The target is a Crp/Fnr family transcriptional regulator from Sphingobacteriaceae, and the sequence used here may cover just one of its domains.

Target sequence: MPLSNKYIVAIQHKILEIYPGEVLDYYLLENNTPVISQNSLLSFLGVYTGGSEKVFFPEEKKMISFQTDSGTIEVGIPAEMLPLICVGFADFGISNMHYKGISENAFRLLISLSLSGLSSLIDETKAEE

The site is a helical surface on which nonpolar side chains lie among polar and charged ones. The starting design, a 74-residue minibinder, meets it mainly through helices 1 and 2.

Starting sequence: DRAARYVKFIIRLMIKFLKRMKALARSSGDDDDARELRAYLRRRGKPVRRLVKKPVFDPEERRELLDELDRIMA

Backbone model:
Amino acid sequence: MPLSNKYIVAIQHKILEIYPGEVLDYYLLENNTPVISQNSLLSFLGVYTGGSEKVFFPEEKKMISFQTDSGTIEVGIPAEMLPLICVGFADFGISNMHYKGISENAFRLLISLSLSGLSSLIDETKAEE
Amino acid sequence: DRAARYVKFIIRLMIKFLKRMKALARSSGDDDDARELRAYLRRRGKPVRRLVKKPVFDPEERRELLDELDRIMA
């Protein structure tokens, strides 16, 4: 088997402004899977793992490693999974006072997703191509 | 409508989370912690209540969810 880059490639990158100045990185992968950059979600939530630690996700095994438009390797959260991931962080943050801010940010994101409709954001992005 | 179903799913997910938080508060033996958690539930429940009032829900569903939220925030 040849050794080469076998990561699926992002064919589109958009910055989603959730609240003024607070963004998520959206990518459309070459298999047409819309994902949210895991690192951008962690940054939005205020989660710092030291860059090398796994973050506990309810659906971790459904995350997708991919190559970005700048050539770096990132982990993507399937956009449809974002609400469940947010609830997982909200639940985790409630049981530990050090993570109370993470729970608040996760809930703020859930509110925004409800208002705008994640499927509408995904559809809108696809239609713009 | 797929978009409407997805929005309803997210809203119901938030209500389920708030119910779990209230259940945790009831298992606590500290009256001060319960009072703080009730205030938290009201602060987080108000935005969800506003979302439930949007016309994505049938009137009967809306009433059921508003009643549930009022119980959670009581």

All structures and binding outcomes described here are computed, and none has been measured. Each trial edits the best design so far, called the template, and is compared with it.

## Trial 1: L51A

Relative to the template, L51A is predicted to reduce binding sharply. Leu51, in binder helix 2, rests against target Ser114 and Leu115. Alanine has much less reach, and the variant cannot be placed reliably on the target. Lost packing may contribute in this sequence background, but without a dependable structure the cause stays open. The starting design remains the template.

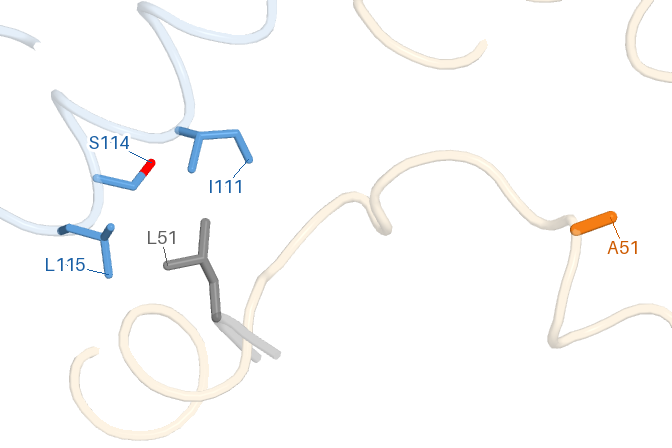
L51A laid onto the earlier design's pose, with the old side chain in gray, the new one in orange, and target Ile111, Ser114 and Leu115 in blue. Only one of the repeated predictions is pictured each time, with dashes for its possible hydrogen bonds; some don't hold up in repeat predictions, and the text doesn't count them.

## Trial 2: L13I

When L13I is applied, contact with the target is expected to weaken. Leu13, in binder helix 1, covers a nonpolar patch formed by target Pro83, Leu84 and Val87. Isoleucine is equally large and hydrophobic but branches closer to the backbone, which may suit the patch or the helix less well. The variant yields no trustworthy complex in which to check this, and Leu13 stays.

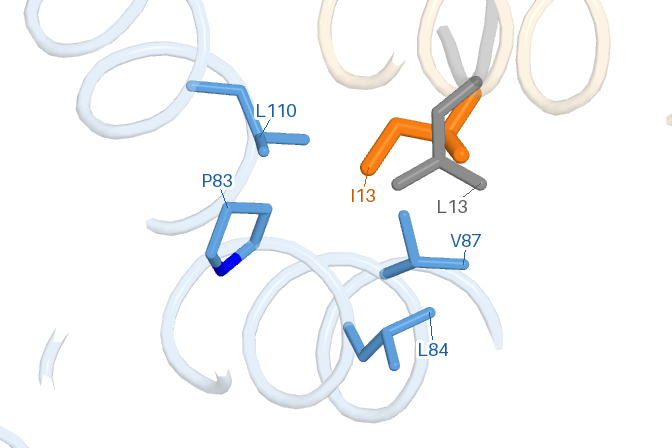
L13I beside target Pro83, Leu84, Val87 and Leu110.

## Trial 3: K54Q

After K54Q, the binder is predicted to hold the target more tightly than the template does. Lys54, in a binder loop, only grazes target Leu115. Glutamine lightly meets both Ser114 and Leu115, while binder Phe9 gains contact with target Pro83. A shorter, neutral side chain plausibly sits more comfortably beside this uncharged patch. K54Q is carried forward.

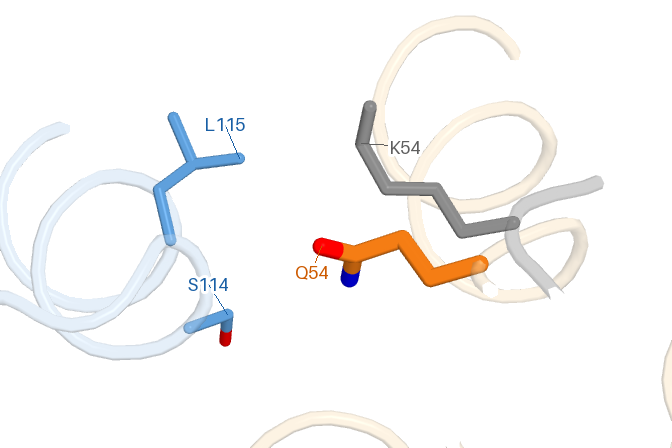
K54Q beside target Ser114 and Leu115.

## Trial 4: R2E

The edit modeled here is R2E, and it appears to impair binding. Arg2, at the start of binder helix 1, brushes target Ile122 and Asp123, whereas glutamate finds no lasting contact. Binder Val7 gains packing against target Leu118, but binder Tyr6 and Phe9 lose theirs against target Ser119 and Pro83, respectively. Repulsion between the new carboxylate and Asp123 may shift this end of the helix. The edit is dropped.

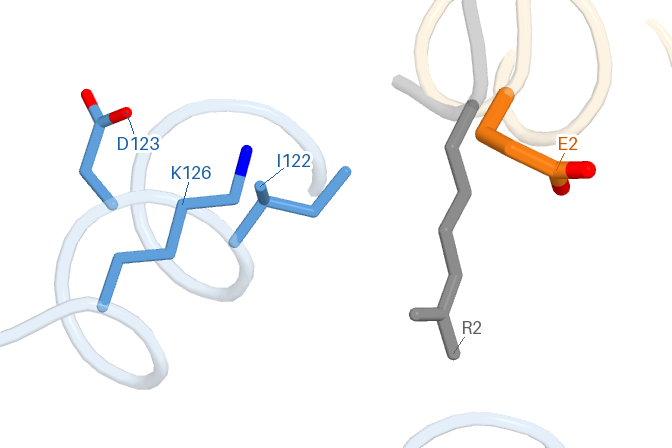
R2E near target Ile122, Asp123 and Lys126.

## Trial 5: L51A

With L51A made on the template carrying Gln54, predicted binding improves. Binder Leu51 here lies against target Ile111, Ser114 and Leu115, and alanine keeps only a light touch on the latter two. Elsewhere, binder Arg2 settles against target Asp123 and forms a salt bridge, and binder Ile10 reaches target Ser114.

The smaller side chain may let helix 1 seat more closely. Only K54Q separates this variant from the one in trial 1, so the effect of Ala51 depends on the residue at binder position 54. L51A joins the template.

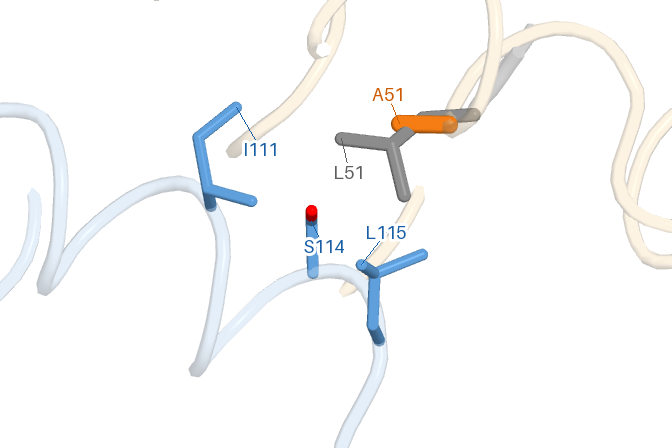
L51A beside target Ile111, Ser114 and Leu115.

## Trial 6: M14A

For M14A, the computed verdict is a severely impaired binder. Met14, in binder helix 1, spans the hydrophobic cluster of target Phe107, Leu110 and Ile111, of which alanine reaches only Phe107. Binder Arg2 also loses its hold on target Asp123, and binder Ala3 parts from target Ser119. New packing by binder Leu18, Val48 and Ala51 does not compensate, suggesting that the cluster needs a large nonpolar side chain at position 14. Met14 is retained.

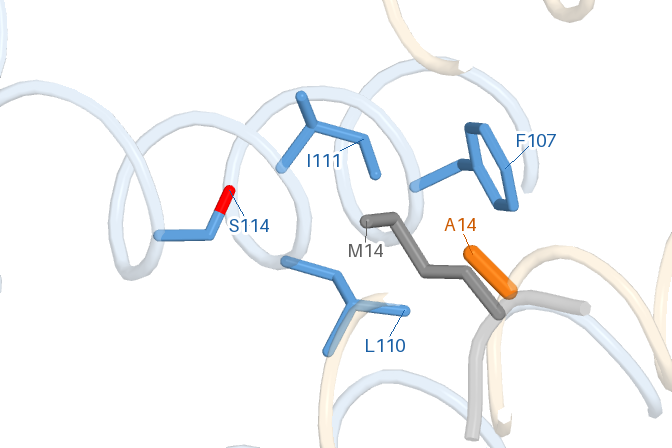
M14A with target Phe107, Leu110, Ile111 and Ser114.

## Trial 7: E36M

The predicted effect of E36M is a large reduction in binding. Glu36, in binder helix 2, forms a salt bridge with target Lys100. Methionine has no charge with which to maintain that pairing, and no convincing bound arrangement emerges. Loss of the salt bridge is the likeliest explanation. The template is unchanged.

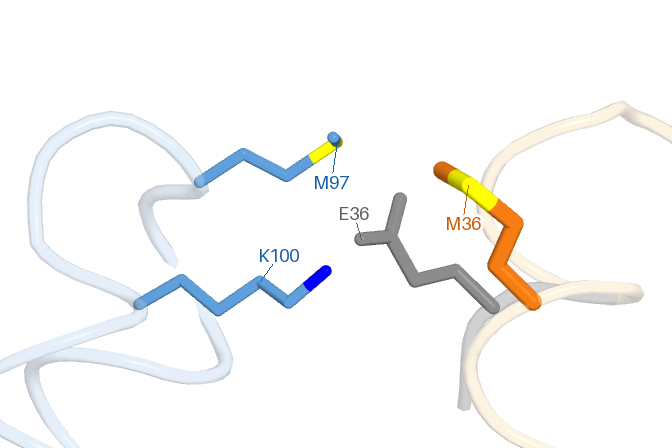
E36M laid onto the earlier design's pose, near target Met97 and Lys100.

## Trial 8: Y40L

Applying Y40L is expected to strengthen binding. Tyr40, in binder helix 2, leans on target Ile94 and hydrogen-bonds to target Ser103. Leucine only skims target Ile94 and Glu104, but binder Arg44 now makes a hydrogen bond to Ser103. Binder Arg2 and Ala3 lose some packing, against target Asp123 and Ser119 respectively.

Position 40 itself touches the target less, so the benefit may be indirect: removing the bulky ring and its hydroxyl could open Ser103 to the arginine. Y40L is carried forward.

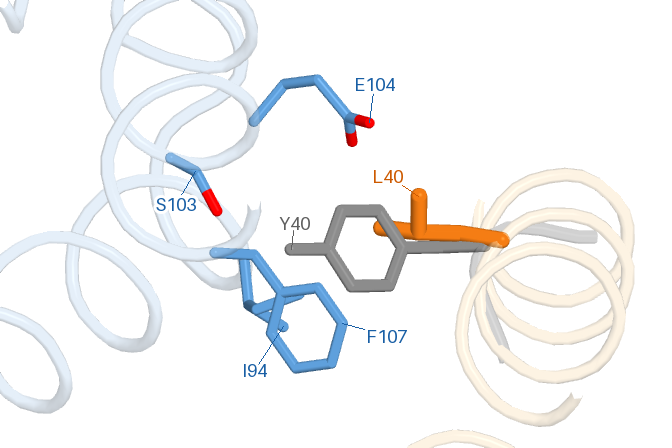
Y40L with target Ile94, Ser103, Glu104 and Phe107.

## Trial 9: F17L

After F17L, the modeled binder holds on about as tightly as the template. Phe17, in binder helix 1, contacts target Ala90, Asp91, Ile94 and Phe107. Leucine keeps all of these except Phe107, and binder Arg20 adds packing against Asp91. Nonpolar bulk seems sufficient here, even without an aromatic ring. With no clear gain, the template keeps Phe17.

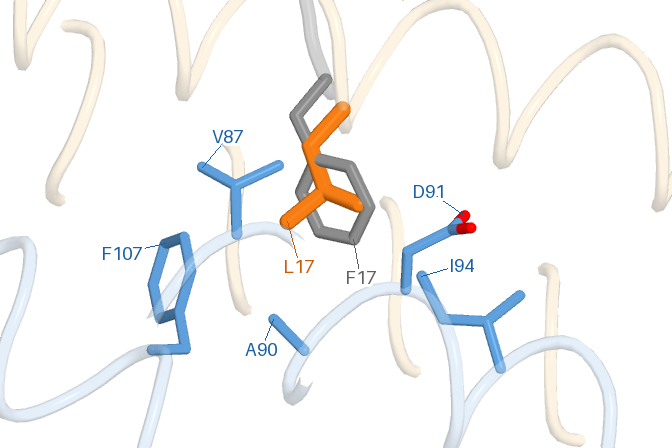
F17L among target Val87, Ala90, Asp91, Ile94 and Phe107.

## Trial 10: I10L

I10L, as modeled, appears to impair binding greatly. Ile10, in binder helix 1, sits among target Pro83, Leu110, Leu113 and Ser114, and leucine touches the same residues. Binder Val7 loses contact with target Ser114, while binder Arg2 regains packing against target Asp123. These small shifts do not explain so large a drop, though the pocket may favor isoleucine's particular shape. The edit is not kept.

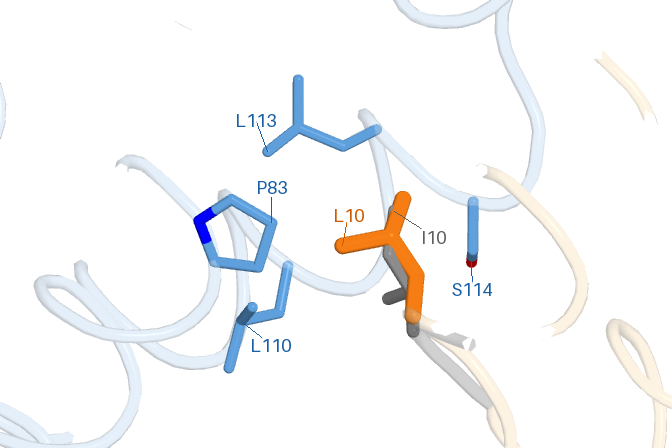
I10L among target Pro83, Leu110, Leu113 and Ser114.

## Trial 11: M14L

Binding after M14L is predicted to be essentially unchanged. Leucine at this helix 1 position preserves methionine's contacts with target Phe107, Leu110 and Ile111. Binder Arg20 also gains packing against target Asp91, and binder Pro47 against target Phe107. Set beside M14A, this suggests that covering the cluster matters more than methionine's sulfur or flexibility. Met14 stays in the template.

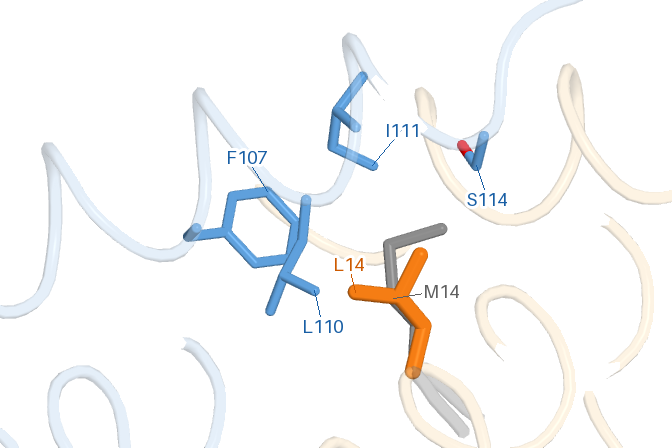
M14L with target Phe107, Leu110, Ile111 and Ser114.

## Trial 12: Q54R

The Q54R variant is computed to be a far poorer binder. From the binder loop, Gln54 now hydrogen-bonds to the backbone of target Ser114 and rests on target Leu115. With arginine, the binder's position on the target becomes uncertain. Both lysine and arginine fare worse than glutamine here, so a long, positively charged side chain probably suits this spot less than a neutral amide. Gln54 is retained.

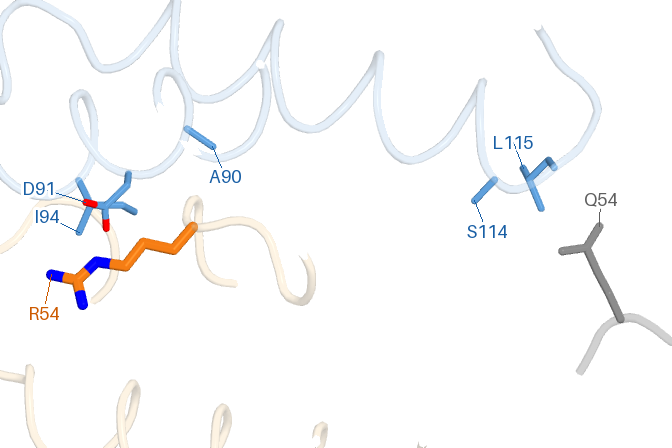
Q54R laid onto the earlier design's pose, with target Ala90, Asp91, Ile94, Ser114 and Leu115.

## Trial 13: A3P

A3P does essentially nothing to predicted binding. Ala3, in the first turn of binder helix 1, touches target Asp123 and hydrogen-bonds to it through its own backbone. Proline, which has no amide hydrogen, loses that bond and makes only glancing contact with target Ser119 and Asp123. The bond therefore seems dispensable, and a helix's first turn often accommodates proline. The template keeps Ala3.

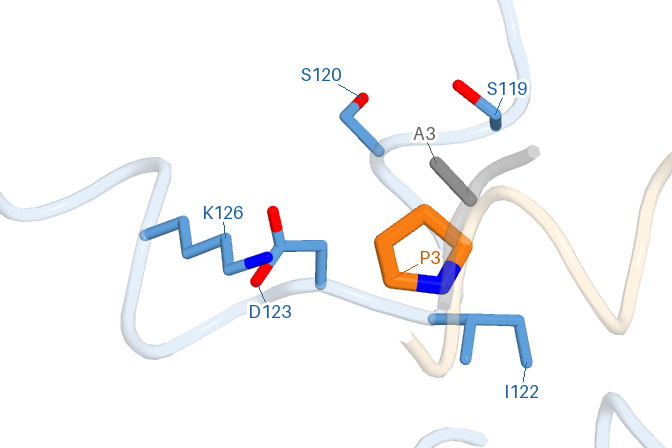
A3P near target Ser119, Ser120, Ile122, Asp123 and Lys126.

## Trial 14: A3R

When A3R is applied, binding is expected to persist at about the same strength. In place of alanine's backbone hydrogen bond and packing, binder Arg3 forms a salt bridge with target Asp123 and lies against target Ser119. Binder Arg20 also gains packing against target Asp91. The exchange may be roughly even because salt bridges at an interface's edge compete with water. The edit is not adopted.

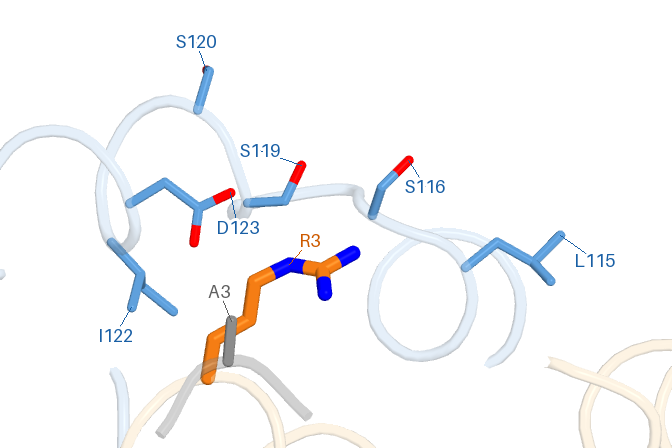
A3R near target Leu115, Ser116, Ser119, Ser120, Ile122 and Asp123.

## Trial 15: L37M

After L37M, the binder is predicted to hold the target much more loosely than the template does. Leu37, in binder helix 2, makes a nonpolar contact with target Ile94. Methionine is also nonpolar, yet the variant has no well-defined placement. Its longer, more flexible chain may fit poorly against Ile94 or within the binder, though no contacts are available to confirm this. Leu37 stays.

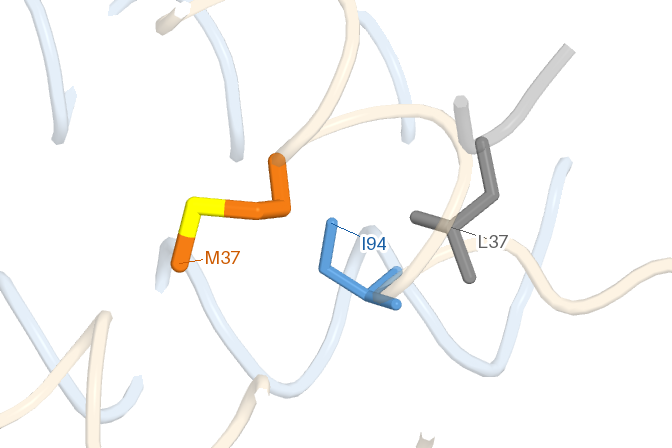
L37M laid onto the earlier design's pose, beside target Ile94.

## Trial 16: A3S

Modeling A3S indicates strongly impaired binding. Binder Ala3 contacts target Asp123, but the serine variant gives no reliable complex for comparison. Since proline and arginine are both tolerated here, neither added size nor loss of the backbone hydrogen bond is a sufficient reason. The result remains unexplained, and the edit is dropped.

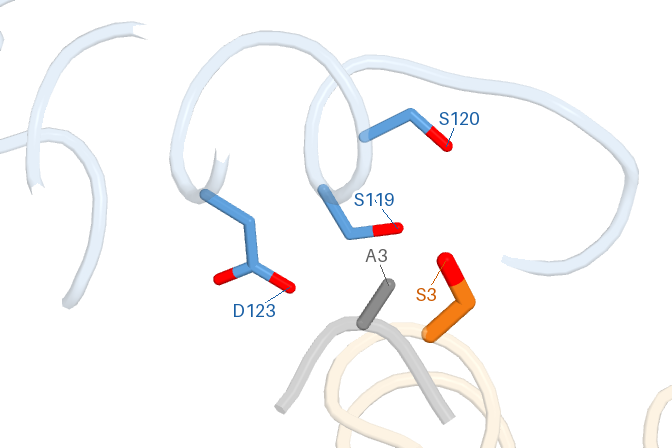
A3S laid onto the earlier design's pose, near target Ser119, Ser120 and Asp123.

## Trial 17: V7N

Following V7N, predicted binding is greatly reduced. Val7, in binder helix 1, sits against target Ser114, and with asparagine no dependable binding mode is found. Asparagine is polar and a relatively poor helix former, so it may disturb the helix or bring an amide into the interface without a hydrogen-bond partner. The template keeps Val7.

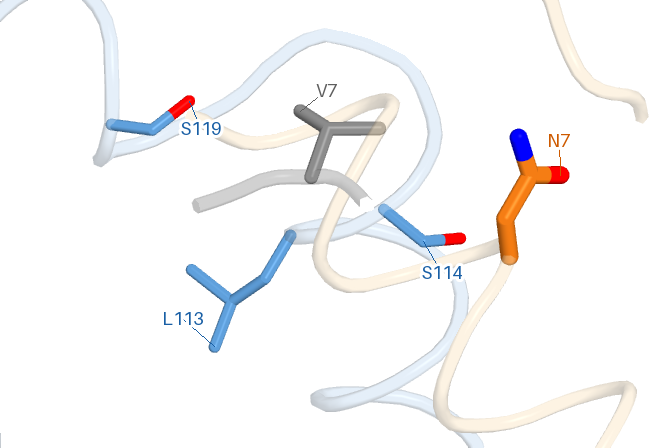
V7N laid onto the earlier design's pose, near target Leu113, Ser114 and Ser119.

## Trial 18: I10E

For I10E, the prediction is a much weaker binder. Glutamate keeps binder Ile10's contacts with target Pro83, Leu113 and Ser114 but loses Leu110, and it adds hydrogen bonds to target Ser119 and the Ser114 backbone. Binder Tyr6 gains contact with target Glu80, while binder Arg44 loses its salt bridge to target Glu104.

The new hydrogen bonds probably cannot repay the cost of placing a charge in a largely nonpolar pocket. Together with I10L, this suggests that both shape and hydrophobicity matter here. Ile10 is retained.

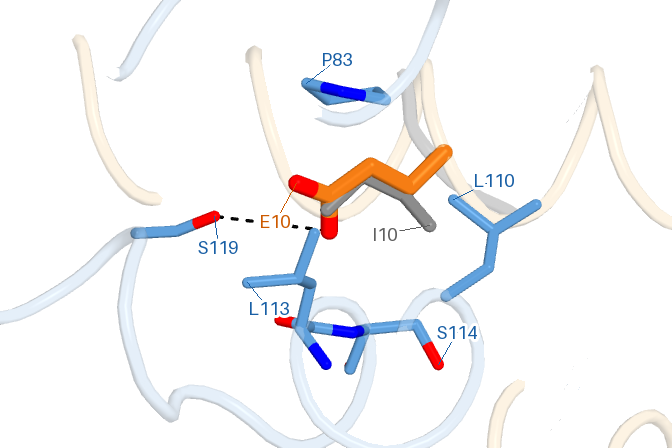
I10E among target Pro83, Leu110, Leu113, Ser114 and Ser119.

## The resulting design

The best design is Y40L/L51A/K54Q, the template since trial 8, and it is predicted to bind far better than the starting design.

Final sequence: DRAARYVKFIIRLMIKFLKRMKALARSSGDDDDARELRALLRRRGKPVRRAVKQPVFDPEERRELLDELDRIMA

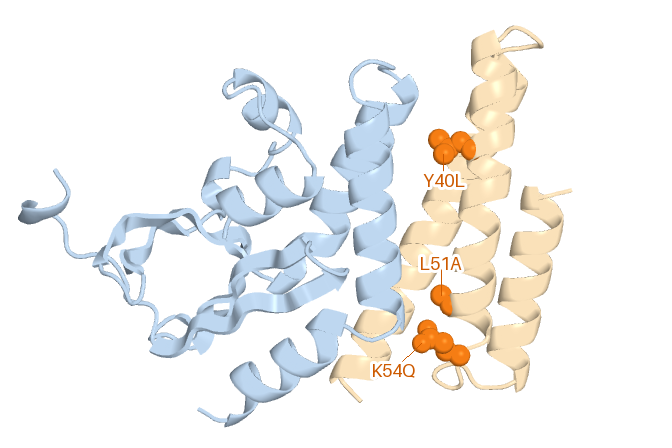
The whole final complex, with the target in pale blue, the binder in pale orange and the side chains changed by Y40L/L51A/K54Q as orange spheres.

## What the target wants

The predictions favor a nonpolar face on binder helix 1, carried by positions 10, 13, 14 and 17. They prefer isoleucine at 10, against target Pro83, Leu110 and Leu113, and leucine at 13, against target Pro83, Leu84 and Val87. Position 14 accepts methionine or leucine to cover target Phe107, Leu110 and Ile111, and position 17 accepts phenylalanine or leucine beside target Ala90 and Ile94.

Around that face, the favored design pairs charges: binder Glu36 with target Lys100, binder Arg20 with target Asp91, and binder Arg43 and Arg44 with target Glu104. Of these binder residues, only Glu36 is tested by an edit. Elsewhere in the binder, the predictions favor valine at 7, leucine at 37 and 40, and glutamine at 54 beside target Ser114 and Leu115. Alanine at 51 is favored with Gln54, but strongly disfavored with Lys54.

In the binder, the predictions argue against shrinking position 14 to alanine, placing glutamate at 2 or 10, replacing the charge at 36 with methionine, and putting a positive charge at 54. They also disfavor asparagine at 7 and serine at 3, although position 3 tolerates proline and arginine. Even the conservative edits I10L, L13I and L37M lower predicted binding, so matching hydrophobicity alone is not enough at those positions.